Binder variants against acylphosphatase

Target, acylphosphatase: MNESHKSKGLHLMGEPEELKSVHIVVKGKVQAVGFRYFTWQTANVYRISGWVRNRIDGSVEIAAEGEKSDIHQFVKTIKKGSPFSRISNVSIYEYSEPRNYTQFEIRNSD

Starting binder: MTEIVTDKNGNQYLAYREGKKPAQLAFPLPDFINPDEQLTPEEREALLKYYDKEFKIAFKLLQ

Backbone model:
Amino acid sequence: MNESHKSKGLHLMGEPEELKSVHIVVKGKVQAVGFRYFTWQTANVYRISGWVRNRIDGSVEIAAEGEKSDIHQFVKTIKKGSPFSRISNVSIYEYSEPRNYTQFEIRNSD
Amino acid sequence: MTEIVTDKNGNQYLAYREGKKPAQLAFPLPDFINPDEQLTPEEREALLKYYDKEFKIAFKLLQ
Repeated sequence: MNESHKSKGLHLMGEPEELKSVHIVVKGKVQAVGFRYFTWQTANVYRISGWVRNRIDGSVEIAAEGEKSDIHQFVKTIKKGSPFSRISNVSIYEYSEPRNYTQFEIRNSD
Repeated sequence: MTEIVTDKNGNQYLAYREGKKPAQLAFPLPDFINPDEQLTPEEREALLKYYDKEFKIAFKLLQ
């Protein structure tokens, strides 16, 4: 362990994490390849709220909100893609405030 | 079990059901395949097999 400082006594590991809210745009062969289902299922696995939609330009747009560690796992998994997808680019923007979604939904295109 | 179902308007879905219950999950087929692509019977079976496993996991997670 290369840490120069260690916490003494009690860790705050039981404390609730702050919600992290991100906006993701995925480009490539990512429509009609099961990507919206894949995103929805991944969100269920990591307890992510938000939505996913296909954009007219062929990209997939995702809003995702959850605990910081869950968002990291969600993003890592999304970058792997669905079995028939081919991802060329993933752009991620973090919102400064929670958006307070209550579920994860597949939205219609637009 | 997952199958392709068609509604009264001709829209097609991948629909998952357990046993004899009504379908518990259904997703539009065009989300999974481009409507302009034709699948061989072998490709169709592979698609259904793959998503049956996926939908079973998703259904159990949502319980």

All structures and binding effects described here were predicted by computation, and none was measured in an experiment.

1. The first design made the replacement p.Phe27Trp in the binder's third strand, where Phe27 had rested against target Tyr37 and Trp40. It was computed to be strongly unfavorable relative to the starting binder. No reliable bound arrangement emerged, so there were no new contacts to inspect. The larger indole may not have fitted beside the two target rings. Phe27 was kept.

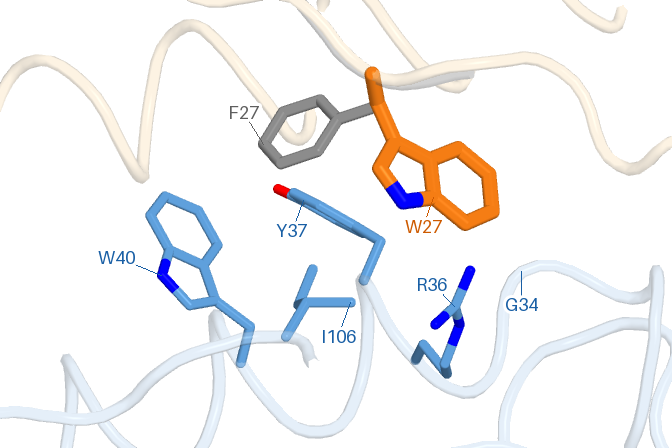
Binder p.Phe27Trp overlaid on the earlier design's pose, with the old side chain in gray, the new one in orange, and target Gly34, Arg36, Tyr37, Trp40 and Ile106 in blue. Throughout, dashed lines are the polar contacts of just the one model drawn; the discussion ignores those that don't recur across predictions.

2. This design combined p.Phe32Ile and p.Leu61Ser. Binder Phe32, in a loop, had lain against target Gly34 and Tyr37, while Leu61, in the binder's first helix, had contacted target Asn44 and Val45. The pair was computed to be highly unfavorable and was dropped. The binder could no longer be placed on the target with confidence. Both replacements reduced nonpolar surface, a plausible cause, but their effects could not be separated.

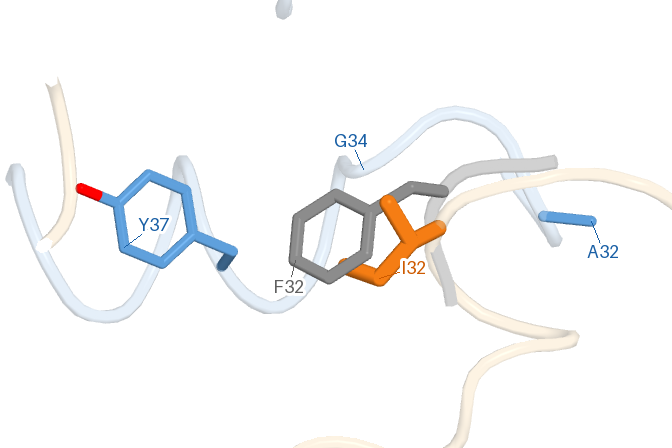
Binder p.Phe32Ile with target Ala32, Gly34 and Tyr37.

3. Two replacements were made in the binder helix, p.Tyr50Phe and p.Phe55Ser. Tyr50 had sat against target Pro83, and Phe55 against target Tyr37. Together they were computed to be strongly unfavorable, leaving the starting binder as the best design so far. The modelled complex was too uncertain to interpret. Losing a whole ring at position 55 was a larger chemical change than losing a hydroxyl at 50, although this design alone could not assign the cause.

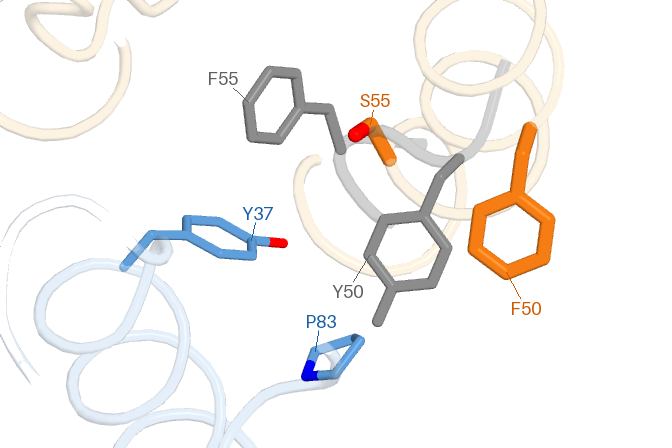
Binder p.Tyr50Phe and p.Phe55Ser overlaid on the earlier pose, with target Tyr37 and Pro83.

4. The binder loop received p.Asp31Phe and p.Asn34Lys. Asp31 had formed a salt bridge with target Arg36, and its backbone had hydrogen-bonded to the backbone of target Val33 and Gly34. Binder Asn34 had only grazed target Ala32. The combination was computed to be favorable. Phe31 preserved the backbone bonding and laid its ring against target Arg36 and Ile106, while Lys34 stayed in marginal contact with Ala32. Covering the isoleucine and the long arginine side chain may have been worth more than the salt bridge, though neither replacement was tested alone here. Both were carried forward.

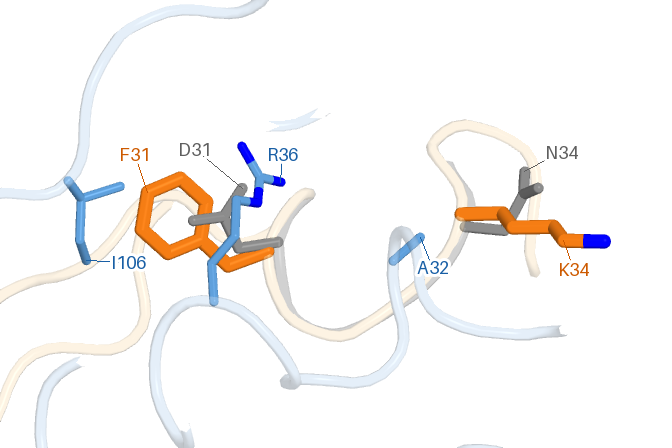
Binder p.Asp31Phe and p.Asn34Lys with target Ala32, Arg36 and Ile106.

5. In the same loop, p.Phe32Leu was paired with p.Ile33Trp. Binder Phe32 had covered target Gly34 and Tyr37, whereas Ile33 had scarcely reached target Ala32. Against design 4, the result was computed to be very unfavorable, and neither replacement was kept. No dependable binding geometry was found. Leucine may have been a poor substitute for a flat ring lying over glycine, or the bulky tryptophan may have disturbed the loop.

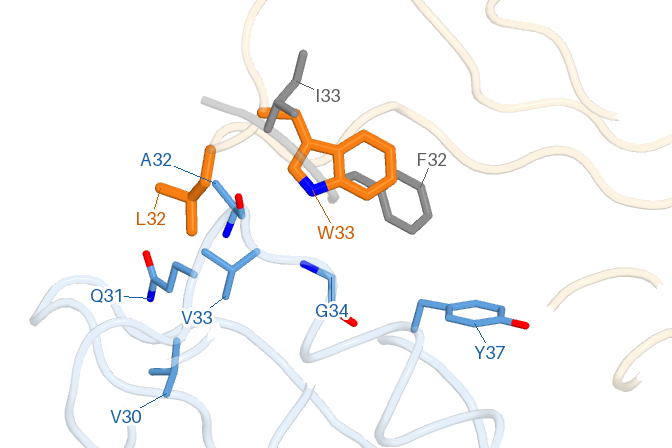
Binder p.Phe32Leu and p.Ile33Trp overlaid on the earlier pose, with target Val30 through Gly34 and Tyr37.

6. The replacement p.Tyr50Phe was made alone, removing the hydroxyl from the binder helix residue that had leaned on target Pro83. This was computed to be favorable and gave the new best design so far. Phe50 contacted both Pro83 and Phe84 of the target, a nonpolar loop patch that probably suited a plain hydrocarbon ring. The result also pointed to p.Phe55Ser as the likely liability in design 3, although the binder loop differed between the two backgrounds.

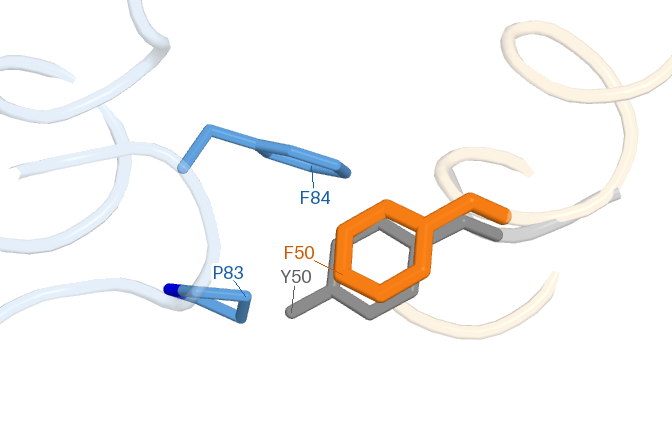
Binder p.Tyr50Phe with target Pro83 and Phe84.

7. Next came p.Tyr51Phe and p.Leu61His, both in the binder helix. In design 6, Tyr51 had nestled against target Tyr37 and Phe84, and Leu61 had lightly brushed target Gln41 and Val45. Their joint effect was computed to be strongly unfavorable, so design 6 was retained. The binder's position on the target became uncertain. The missing hydroxyl, the more polar side chain at 61, or both could have been responsible.

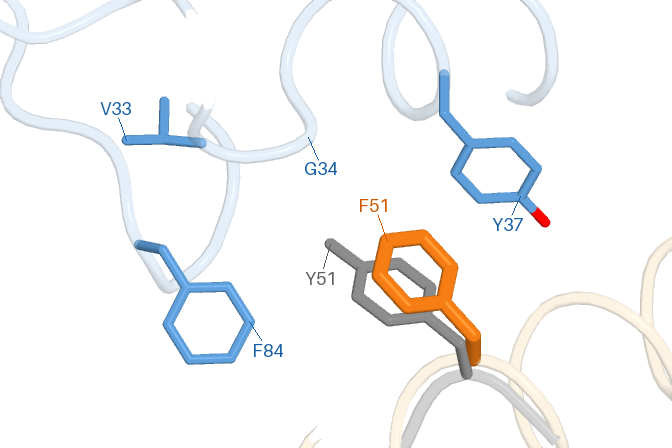
Binder p.Tyr51Phe overlaid on the earlier pose, with target Val33, Gly34, Tyr37 and Phe84.

8. Neighboring helix positions were changed by p.Phe50Glu and p.Tyr51Phe. Binder Phe50 had met target Pro83 and Phe84, and Tyr51 had met target Tyr37 and Phe84. The design was computed to be highly unfavorable and was set aside, with no credible complex to examine. A carboxylate facing a nonpolar patch would be expected to cost binding energy. However, p.Tyr51Phe was shared with design 7, so loss of that hydroxyl remained a possible cause in both.

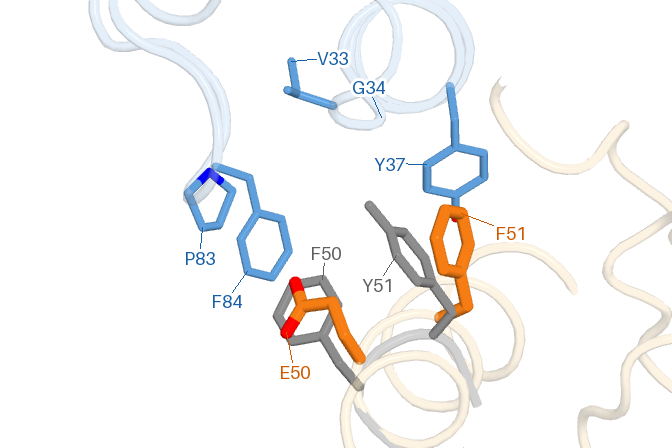
Binder p.Phe50Glu and p.Tyr51Phe overlaid on the earlier pose, with target Val33, Gly34, Tyr37, Pro83 and Phe84.

9. This design joined p.Phe27Leu in the binder strand to p.Phe55Tyr in the helix. Phe27 had contacted target Tyr37, Trp40 and Ile106, and Phe55 had also pressed on Tyr37. Compared with design 6, the pair was computed to be very unfavorable and went no further. The prediction did not settle on a trustworthy interface. Leucine may have covered the target's aromatic residues less well, or the added hydroxyl at 55 may have lacked room or a partner.

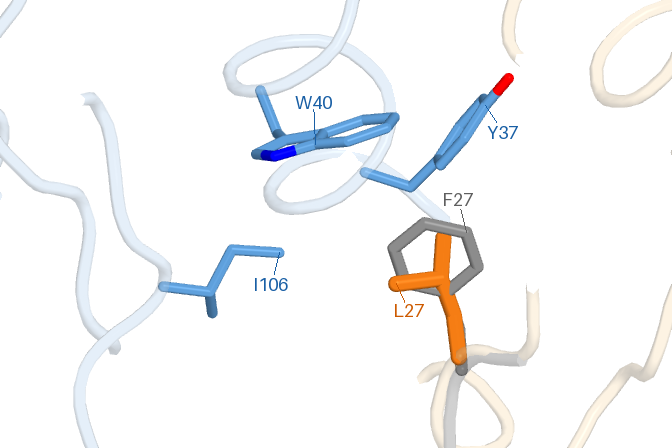
Binder p.Phe27Leu overlaid on the earlier pose, with target Tyr37, Trp40 and Ile106.

10. The replacements p.Phe27Gln and p.Phe50Leu exchanged two binder rings, the first adjoining target Tyr37, Trp40 and Ile106 and the second adjoining target Pro83 and Phe84. A strongly unfavorable effect was computed, and both phenylalanines stayed. No reliable placement was obtained. Glutamine brought a polar amide to a largely hydrophobic site and leucine offered less flat surface, so either could have contributed.

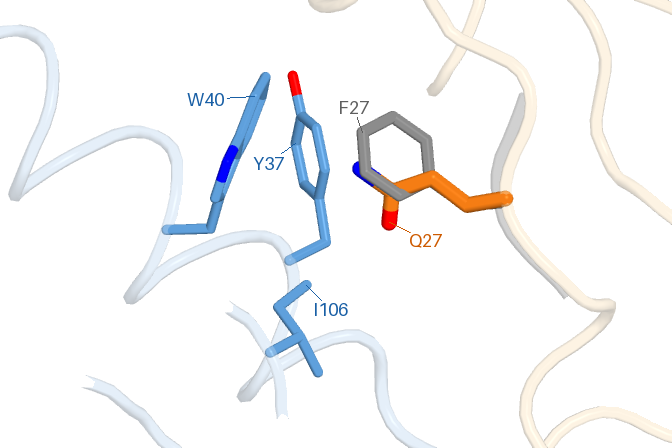
Binder p.Phe27Gln overlaid on the earlier pose, with target Tyr37, Trp40 and Ile106.

11. The single replacement p.Phe27Ile altered the binder strand residue that had lain against target Tyr37, Trp40 and Ile106. It was computed to be highly unfavorable, and design 6 remained the best design so far. The bound structure was too doubtful to yield contacts. Since isoleucine is hydrophobic and the tryptophan of design 1 is aromatic, neither property seemed sufficient. The site probably called for the particular size and flat shape of phenylalanine, a reading also consistent with designs 9 and 10.

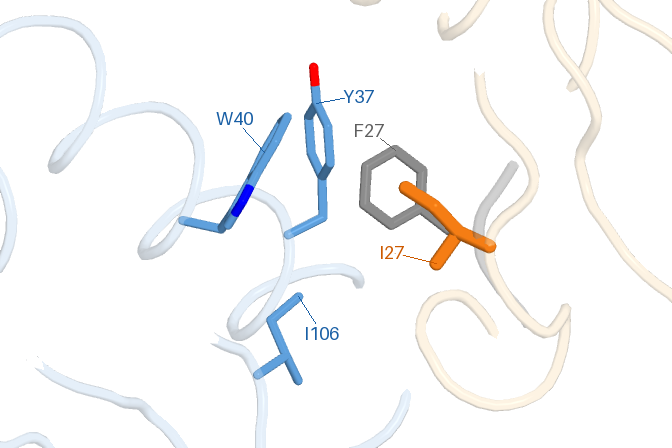
Binder p.Phe27Ile overlaid on the earlier pose, with target Tyr37, Trp40 and Ile106.

12. In the binder loop, p.Pro30Glu replaced a residue that had made only glancing contact with target Ala32 and Arg36. The change was computed to be favorable. Glu30 formed a salt bridge with target Arg36, which likely explained the gain: the arginine now had an acidic partner as well as the ring of binder Phe31 alongside it. Glu30 was carried forward.

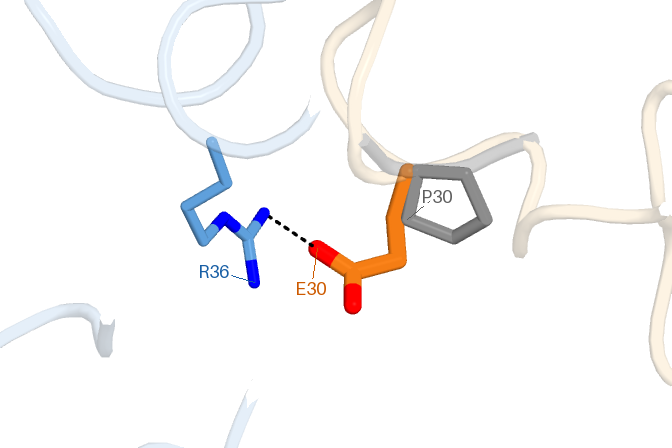
Binder p.Pro30Glu with target Arg36.

13. The replacement p.Ile33Met was made at a binder loop position that had only just reached target Ala32. Relative to design 12, it was computed to be strongly unfavorable, and Ile33 was kept. The binder lost any well-defined placement. So slight a target contact did not explain this result. The branched isoleucine may instead have supported the shape of the loop, which could also have mattered in design 5.

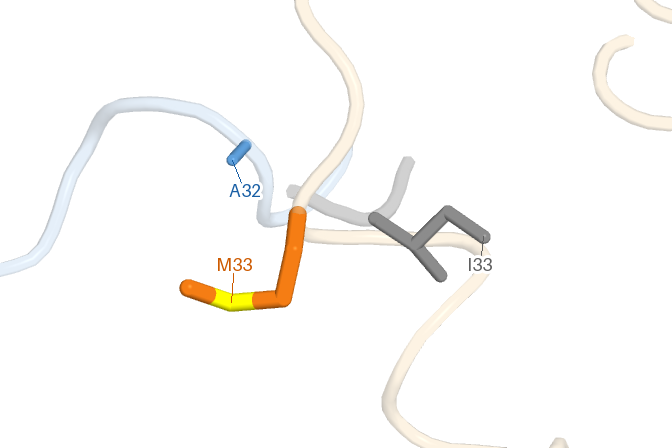
Binder p.Ile33Met with target Ala32.

14. With p.Glu30Lys, the charge was reversed on the binder loop residue that had been paired with target Arg36. This was computed to be unfavorable, and design 12 stood. Lys30 merely skimmed target Ala32, Arg36 and Asp110, and the salt bridge was gone. With both proline and lysine ranked below glutamate, negative charge near the arginine appeared to be the useful feature.

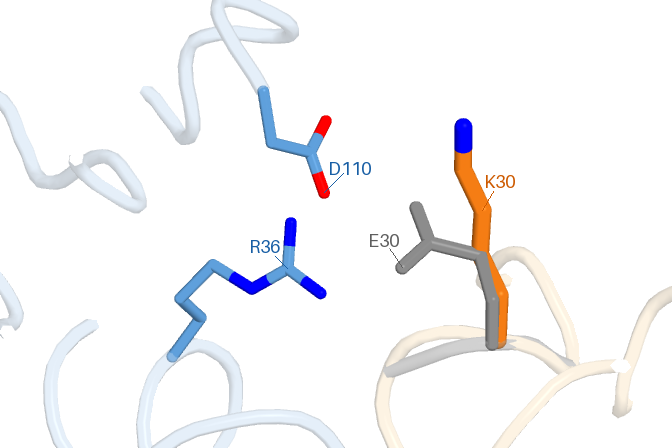
Binder p.Glu30Lys with target Arg36 and Asp110.

15. The binder helix received p.Ala58Glu and p.Leu61Lys. Ala58 had been in faint contact with target Tyr37, Trp40 and Gln41, and Leu61 had rested on target Asn44 and Val45. The pair was computed to be very unfavorable and was not adopted. Glu58 lay against Trp40 and Gln41 and hydrogen-bonded to the latter, while Lys61 only grazed Val45. Elsewhere, binder Glu54 gained a hydrogen bond to target Gln41 but lost its packing and backbone hydrogen bond with Tyr37, and binder Phe27 parted from target Ile106. The new contacts seemed to come at the expense of more valuable ones, though the share of each replacement was unresolved.

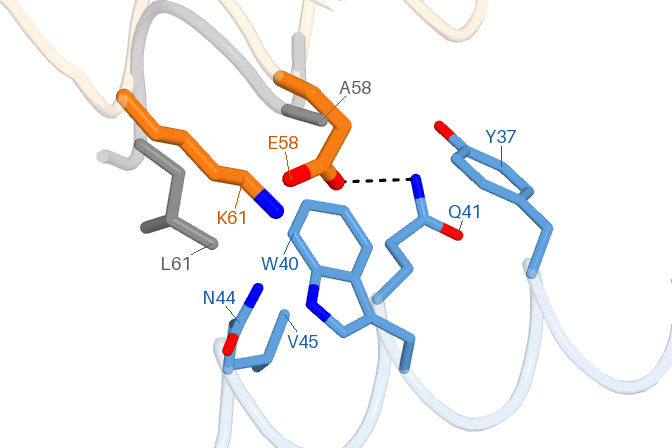
Binder p.Ala58Glu and p.Leu61Lys with target Tyr37, Trp40, Gln41, Asn44 and Val45.

16. The replacement p.Ala58Leu was made alone, at the binder helix position that had lightly touched target Tyr37, Trp40 and Gln41. Its effect was computed to be strongly unfavorable, so Ala58 stayed. Leu58 pressed against Tyr37 and Trp40, but binder Glu54 again lost its packing and backbone hydrogen bond with Tyr37, and binder Phe27 again lost target Ile106. The same losses with a charged and a nonpolar side chain suggested that size was the problem, with a larger residue wedging the helix out of position.

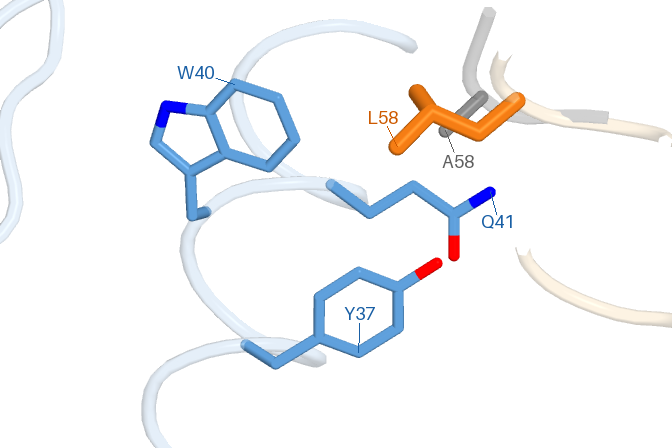
Binder p.Ala58Leu with target Tyr37, Trp40 and Gln41.

17. In the binder loop, p.Phe31Asp put aspartate back where Phe31 had lain against target Arg36 and Ile106 and bonded through its backbone to target Val33 and Gly34. Against design 12, this was computed to be highly unfavorable, and Phe31 was retained. Asp31 kept the backbone hydrogen bonding and formed a salt bridge with Arg36, but the packing against Arg36 and Ile106 disappeared. With binder Glu30 already present, another acid probably added little to offset the lost ring. This supported Phe31 as the useful replacement in design 4, while Lys34 was never tested separately.

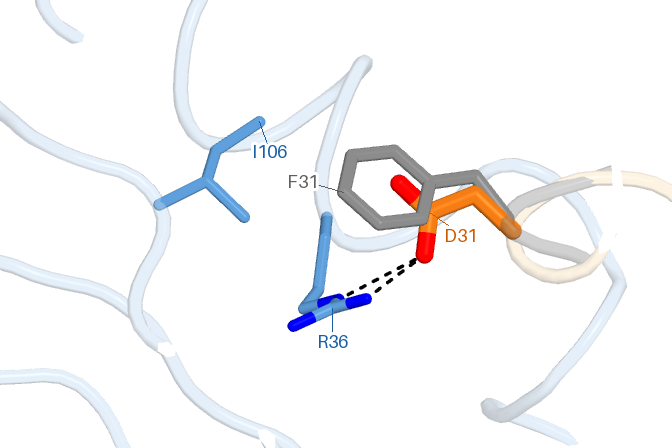
Binder p.Phe31Asp with target Arg36 and Ile106.

The best design overall was design 12, carrying p.Pro30Glu, p.Asp31Phe, p.Asn34Lys and p.Tyr50Phe. Relative to the starting binder it was computed to be strongly favorable, and its interface was predicted with confidence.

Final binder: MTEIVTDKNGNQYLAYREGKKPAQLAFPLEFFIKPDEQLTPEEREALLKFYDKEFKIAFKLLQ

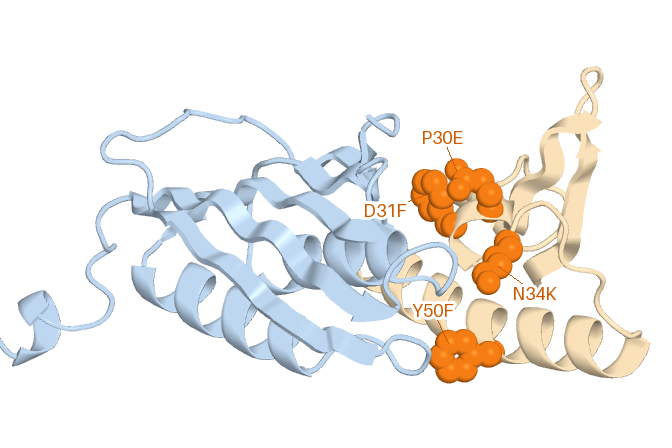
The whole final complex, with the target in pale blue, the binder in pale orange and the side chains that differ from the start as orange spheres.

For this target, the predictions favored a largely aromatic binder surface built around target Tyr37. Binder Phe27, Phe32, Tyr51, Glu54 and Phe55 all lay against that residue, with Glu54 adding a backbone hydrogen bond. Phe27 also reached target Trp40 and Ile106, and it ranked above both tryptophan and isoleucine in single replacements. The case for keeping binder Phe32, Tyr51, Phe55 and Leu61 was less direct, because they were changed only in pairs. Near the binder's end, Leu61 covered target Asn44 and Val45, and Leu62, which was never varied, covered target Trp40.

Around that center, the predictions favored an acid at binder position 30 to pair with target Arg36, and phenylalanine at 31 to cover target Arg36 and Ile106 while its backbone bonded to target Val33 and Gly34. They also favored phenylalanine over tyrosine at binder position 50, beside target Phe84, along with isoleucine at 33 and a small residue at 58. The changes they argued against were a positive charge at 30, trading the ring at 31 for a salt bridge, reshaping the side chains at 27 or 33, and adding bulk at 58, even where that bulk made new contacts of its own.